The surface of the target covered by the binder consisted of a stretch of β-sheet, the loops beside it and a tyrosine-rich helix near the N-terminus. The target was the uncharacterized protein AF_1993 from Archaeoglobus fulgidus, and the binder was a 116-residue minibinder, examined as a ranked series of variants.

Target sequence: NYYYEANYDKELVAYDEGVFNDRVHFTSELLGPGTYRIIAGGTGIVEDIEIIDRSGNVVAKHEDTTNLLYGSSNSFVVRVNYAPPNPGEEYEATIEIYRYVEK

Starting binder sequence: SKVVIVIIIEADSLEEALRLLEEILRFALELARKLGIDVRWHVKLEDGTIEIEIFVEAEDPEVAREFAKKIEQLAREIADQMGVKVEIVIIVGEDPEEALELAERAYELARRLREE

Computed backbone of the complex, before any changes:
């Protein structure tokens, strides 16, 4: 997964982390057009990464990855849903979002 | 109208495959802006291949088809110049998830036929 690292600069546009014991989600600010790397991590379960358009509609849902390379010609919001690995268990959740800019 | 374009790039070098991917995405963004249409894309790297899934939504189905045709033309022209293999599947449908599933099945069939 080195596609954009070889030909583009990366700009960190969102970062958050926390410790939780219940289901939580991260919701980004509105992101502009472009190509992004979305990395969800921690010690909990990343249930999905959702792409939400300007009207609030979920237009894509990714349940099979925690490291997503995604882009759009329109603005969008990223929402990541996390869950504890076992009921009530404390876990870490992290999110990093990078925007790729052409060198 | 909704169109899904699946482009699968198989090249001898990762650098060549990534260069083709860059040209496709740059052109797609410029063309989408010019045509006033919504596009989004997802890039997958699996088993030594690069798969680009481009989702197009336009009010006018002919504009969506024009977009897809121009992307296909560009991808094939550059792939030929670079000596890189591409498989391109274009699906027109109302449901992008169904279109993606059909495109993936079409790709698997094409891959099997090519191995023979």
């Amino acid at each position: 997964n080195y596609y954009y690292e070889a030909n583009y600069d990366k700009e960190l546009v969102a970062y958050d982390e926390g410790v939780f014991n219940d289901r939580v989600h991260f919701t980004s600010e509105l992101l502009g057009p472009g190509t992004y790397r979305i990395i969800a991590g921690g010690t909990g379960i990343v249930e999905d990464i959702e792409i939400i358009d300007r009207s609030g509609n979920v237009v894509a849902k990714h349940e099979d990855t925690t490291n997503l390379l995604y882009g759009s010609s329109n603005s969008f919001v990223v929402r990541v849903n996390y869950a504890p690995p076992n009921p009530g268990e404390e876990y870490e959740a992290t999110i990093e979002i990078y925007r790729y800019v052409e060198k | 109208s909704k169109v899904v374009i699946v482009i699968i790039i198989e090249a001898d070098s990762l650098e060549e495959a990534l260069r083709l991917l860059e040209e496709i995405l740059r052109f797609a963004l410029e063309l989408a802006r010019k045509l006033g249409i919504d596009v989004r894309w997802h890039v997958k790297l699996e088993d030594g291949t690069i798969e680009i899934e481009i989702f197009v939504e336009a009010e006018d189905p002919e504009v969506a088809r024009e977009f897809a045709k121009k992307i296909e033309q560009l991808a094939r022209e550059i792939a030929d110049q670079m000596g890189v293999k591409v498989e391109i599947v274009i699906i027109v449908g109302e449901d992008p998830e169904e279109a993606l599933e059909l495109a993936e099945r079409a790709y698997e069939l094409a891959r099997r036929l090519r191995e023979e």

Every structure here, and every gain, loss or lack of change, was estimated by computation rather than measured. Each mutant was built on the best design so far, called the working design, and compared with it. All mutations were in the binder.

The first mutant combined L18W and L25M in the binder's first helix. The starting design could not be placed reliably on the target, so neither leucine had known partners. Predicted binding stayed about the same. The mutant's placement was also uncertain, leaving no contacts by which to judge the bulkier tryptophan or the more flexible methionine, and neither was kept.

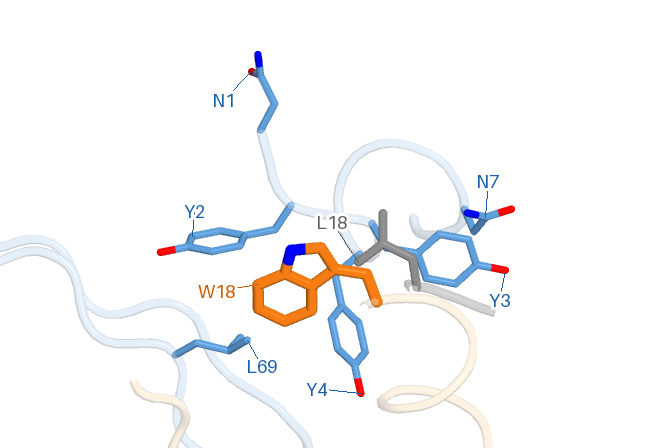
L18W, with the old side chain in gray, the new one in orange and target residues including Tyr3, Tyr4 and Leu69 in blue. Dashes in these pictures mark polar contacts in a single prediction; the discussion ignores those that don't recur across predictions.

D38H and H42Q were made together in the binder's second strand, where the contacts of Asp38 and His42 were likewise unknown. The pair was predicted to weaken binding. No dependable arrangement of the complex emerged to explain why, and the effects of the two mutations could not be separated. The starting sequence remained the working design.

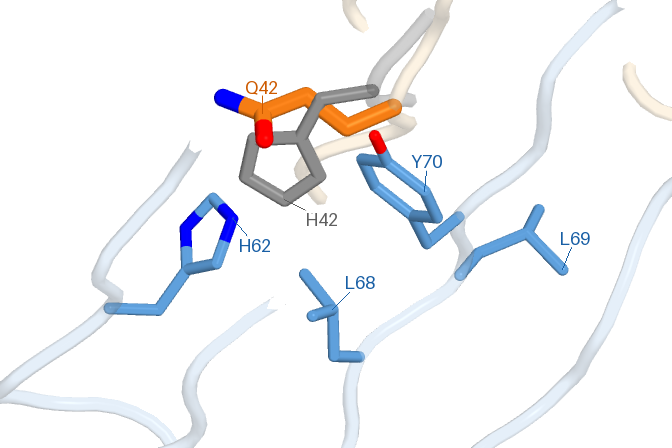
H42Q beside target His62, Leu68, Leu69 and Tyr70.

The next mutant paired H42R with L45I on the same strand, again replacing residues with no assignable partners. Binding was predicted to strengthen greatly, and this became the working design. The binder now took up a defined position, its second strand joined by backbone hydrogen bonds to target Leu69, Gly71 and Ser73. Arg42 formed a salt bridge with target Asp64, hydrogen-bonded to His62 and lay against Leu68, while Ile45 touched target Asn1. Arginine plausibly suited this patch because its long stem could cover the leucine while its charged tip reached the aspartate. Isoleucine, being β-branched, may have steadied the strand. This mutant alone could not divide the credit.

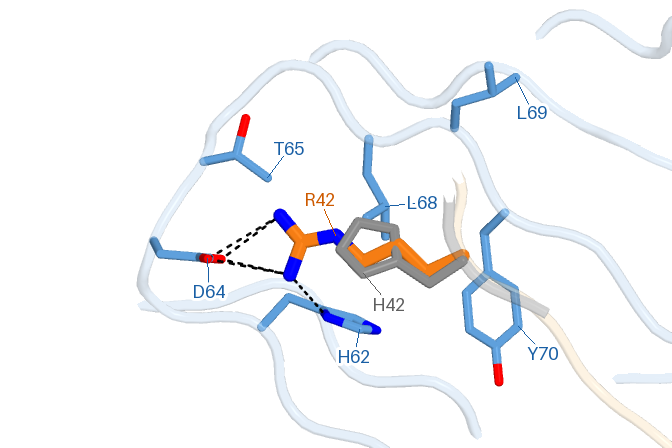
H42R among target residues including His62, Asp64 and Leu68.

V43L enlarged a valine that touched target Leu69 and shared a backbone hydrogen bond with it. The predicted effect on binding was negligible, so valine stayed. Leu43 preserved both interactions and also reached target Tyr4. Elsewhere, binder Glu15 met target Tyr3 and binder Trp41 settled against Thr35, while binder Leu29 left target Ser73. The extra reach may have been offset by leucine's weaker preference for a strand.

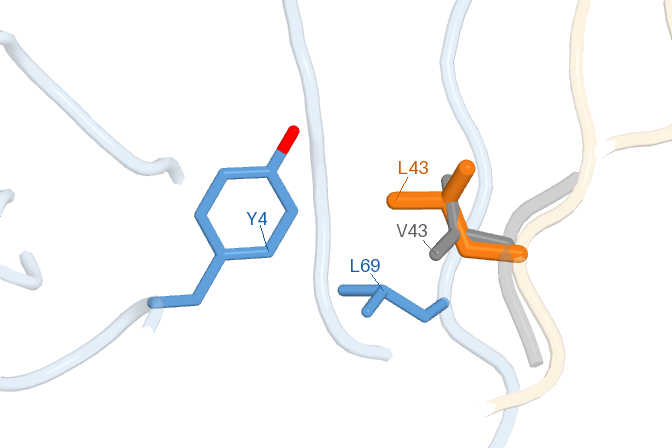
V43L with target Tyr4 and Leu69.

W41F was then combined with I45L. Binder Trp41 had hydrogen-bonded to target Thr35, paired with the backbone of Gly71 and lain over Gly71 and Ser72, and Ile45 had touched target Asn1. A large weakening of binding was predicted, and the mutant was set aside. It no longer had a well-defined position on the target. Phenylalanine lacks tryptophan's hydrogen-bond donor and leucine lacks isoleucine's β-branch, so either loss, or both, could have been responsible.

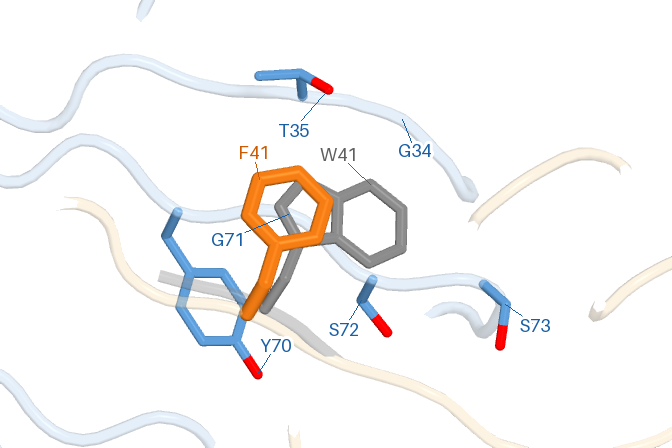
W41F near target residues including Thr35, Gly71 and Ser72.

W41Y, on its own, put a different ring in place of the tryptophan that contacted target Thr35, Gly71 and Ser72. This left predicted binding essentially unchanged. Tyr41 retained the hydrogen bond to Thr35 and both interactions with Gly71, though it did not cover Ser72. Binder Glu22 gained a hydrogen bond to target Tyr3, and binder Leu18 gained one involving the backbone. An aromatic ring with a polar group seemed sufficient here, probably because glycine leaves room for a flat side chain and threonine offers a partner. The working design kept Trp41.

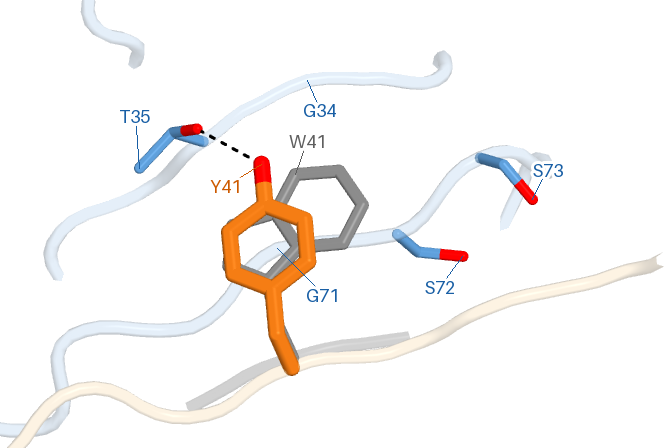
W41Y with target Gly34, Thr35, Gly71, Ser72 and Ser73.

Another mutant carried R42K and I45L, altering the arginine that engaged target His62, Asp64 and Leu68 and the isoleucine next to target Asn1. It was predicted to bind far more weakly and was not retained. The complex could not be modelled with confidence, even though the positive charge remained. Lysine may have been a poor substitute for arginine's broad, hydrogen-bonding tip. However, both mutants that restored Leu45 had lost their placement, so I45L was an equally possible cause.

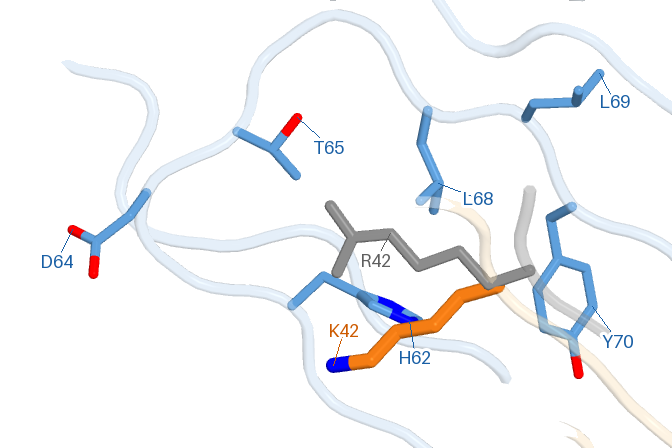
R42K and nearby target residues, including His62, Asp64 and Leu68.

V39N replaced a valine whose links to the target were backbone hydrogen bonds with Ser73. This single mutation was predicted to weaken binding sharply, and Val39 was retained. No reliable binding position remained. Asparagine has the same backbone groups, so the effect was probably indirect: a polar side chain with little preference for strands may have failed to hold them in place.

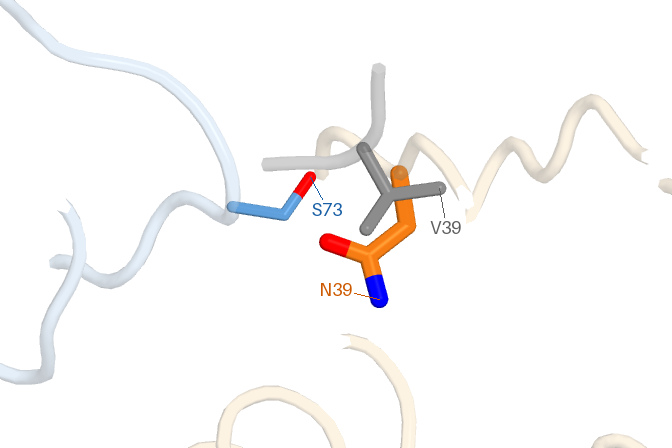
V39N next to target Ser73.

V43I added a carbon to the valine that rested on target Leu69 and paired with its backbone. The mutation was predicted to strengthen binding, and it entered the working design. Ile43 held on to Leu69 and extended to Tyr3 and Tyr4 of the target helix, while binder Trp41 gained contact with target Ser73. Leucine had also reached Tyr4 without benefit, so the advantage probably came from combining greater hydrophobic reach with a β-branched shape.

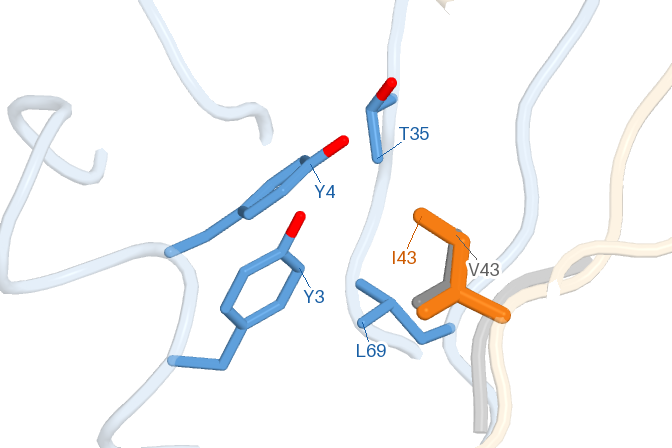
V43I with target Tyr3, Tyr4, Thr35 and Leu69.

R42Q removed the charge from a residue that, in this working design, formed a salt bridge with target Asp64, hydrogen-bonded to His62 and leaned on His62, Leu68 and Tyr70. Predicted binding weakened greatly, so arginine stayed. Gln42 kept only the interactions with His62. Binder Arg40 also lost target Tyr70, and binder Asp38 no longer rested against Asn74. New contacts between the binder's first helix and target Asn1 and Tyr3 did not make up the difference. This mutant isolated position 42, and it suggested that a hydrogen bond to His62 was insufficient without arginine's charge and length.

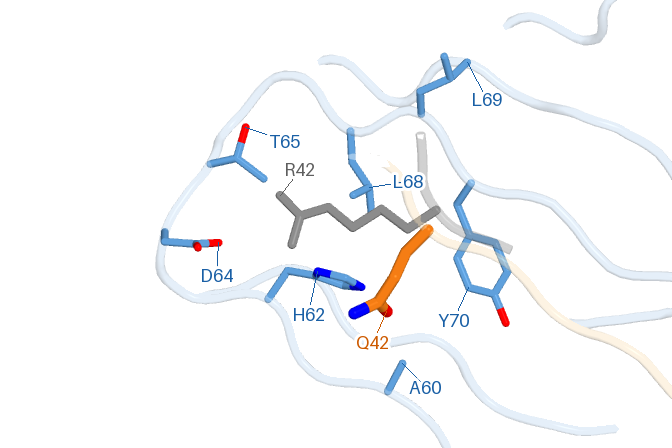
R42Q among target residues including His62, Asp64, Leu68 and Tyr70.

V39I lengthened the valine whose backbone was bonded to target Ser73. A slight strengthening of binding was predicted, enough for the mutation to be carried forward. Ile39 made the same backbone hydrogen bonds and nothing new, so the contacts did not explain the gain. A somewhat larger β-branched side chain may have supported the binder's own strand better.

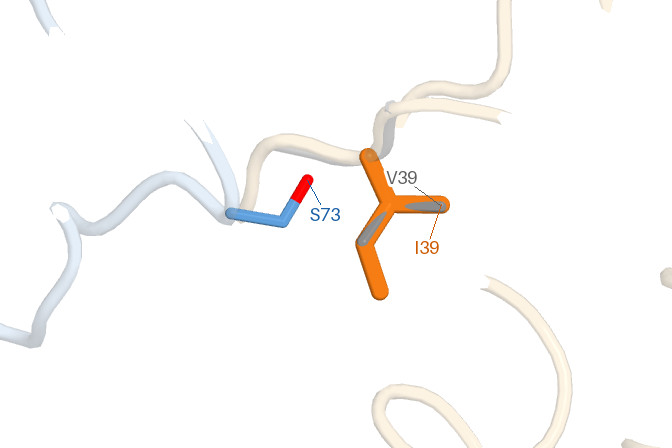
V39I beside target Ser73.

I39Q exchanged that isoleucine, still tied to target Ser73 through its backbone, for a flexible amide. Binding was predicted to become much weaker, and the working design kept Ile39. As with asparagine, the binder's position on the target became uncertain. Taken together, the variants suggested that position 39 needed a hydrophobic, strand-favoring residue, even though its contacts with the target were backbone hydrogen bonds.

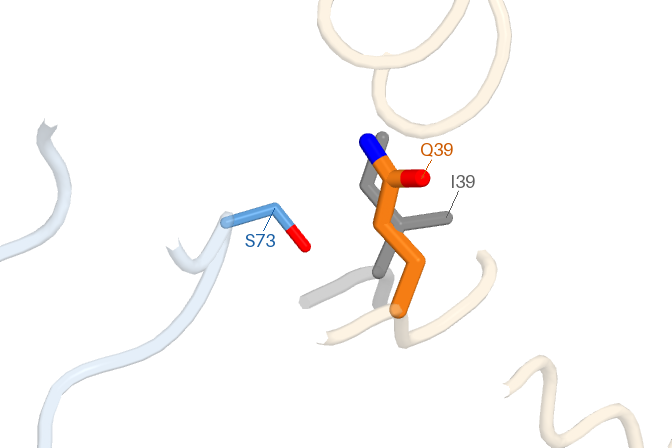
I39Q with target Ser73.

I43V restored the original valine, now with Ile39 present. At this stage Ile43 touched target Tyr4 and Leu69 and paired with the latter's backbone. The reversal was predicted to weaken binding by a wide margin and was not adopted. Val43 maintained the interactions with Leu69 but fell short of Tyr4. Binder Leu14 and Leu21 parted from target Tyr3 and Tyr4, respectively, while binder Glu15 and Glu22 met Tyr3. Binder Arg40 traded its hydrogen bond to target Tyr70 for one to the backbone of Val59. Isoleucine's extra carbon appeared to help hold a hydrophobic cluster together around the target's helical tyrosines.

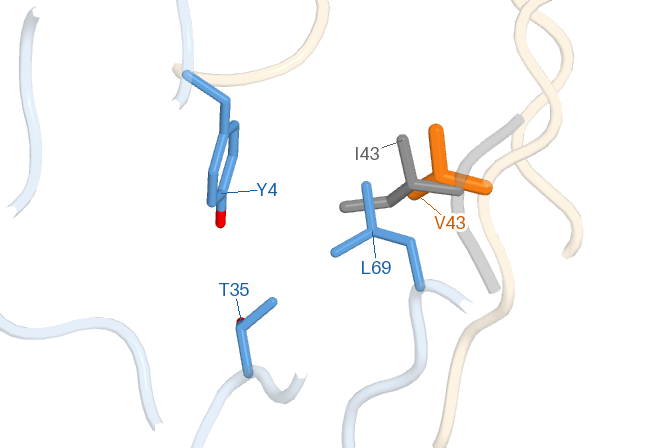
I43V near target Tyr4, Thr35 and Leu69.

R40T and R42H replaced two arginines on the same face of the binder strand. Arg40 had stretched across target Val59, Tyr70 and Ser72 and hydrogen-bonded to Tyr70, while Arg42 had paired with target Asp64 and covered Leu68. Together the mutations were predicted to weaken binding severely, and neither was kept. Thr40 still touched Tyr70 and Ser72, and His42 touched His62 and Leu68, but the salt bridge, the Tyr70 hydrogen bond and the Val59 contact were gone. The binder shifted: its Leu14, Leu21 and Asp38 lost contacts, while its Glu15, Leu18 and Arg19 met target Tyr4, Glu5 and Tyr2, respectively. The shorter side chains probably could not span this face of the sheet, although the share due to R40T was unknown.

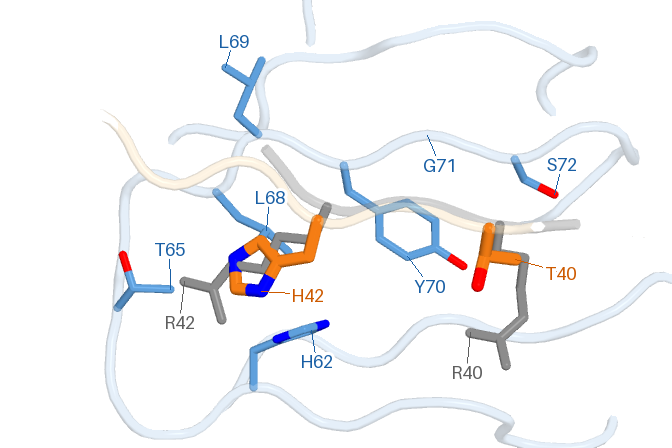
R40T and R42H with target residues including His62, Leu68, Tyr70 and Ser72.

The best design overall carried V39I, H42R, V43I and L45I. It had a confidently modelled interface and was predicted to bind far more strongly than the start.

Final binder sequence: SKVVIVIIIEADSLEEALRLLEEILRFALELARKLGIDIRWRIKIEDGTIEIEIFVEAEDPEVAREFAKKIEQLAREIADQMGVKVEIVIIVGEDPEEALELAERAYELARRLREE

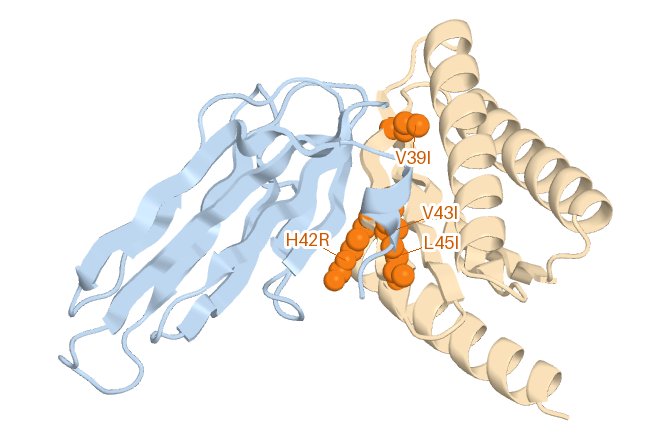
The whole final complex, with the target in pale blue, the binder in pale orange and the side chains that differ from the start as orange spheres.

The predictions favored a binder that laid a strand alongside the target's sheet, with binder positions 39, 41 and 43 bonded to the backbone of target Ser73, Gly71 and Leu69. Isoleucine did best at 39, narrowly ahead of valine, and at 43, where it joined binder Leu14, Leu18 and Leu21 around target Tyr3 and Tyr4. Ile45 also touched Tyr4 in the best design, but was never tested alone. Position 41 accepted tryptophan or tyrosine, rings able to cover target Gly71 and hydrogen-bond to Thr35. On the strand's other face, the predictions favored arginine at 42, reaching target Asp64, alongside Arg40 over Tyr70, whose separate contribution was untested. They argued against polar amides at 39, a shorter, uncharged residue at 42 and a return to valine at 43. Phe41, Lys42, Thr40 and Leu45 also called for caution, though the evidence against them came only from paired mutations.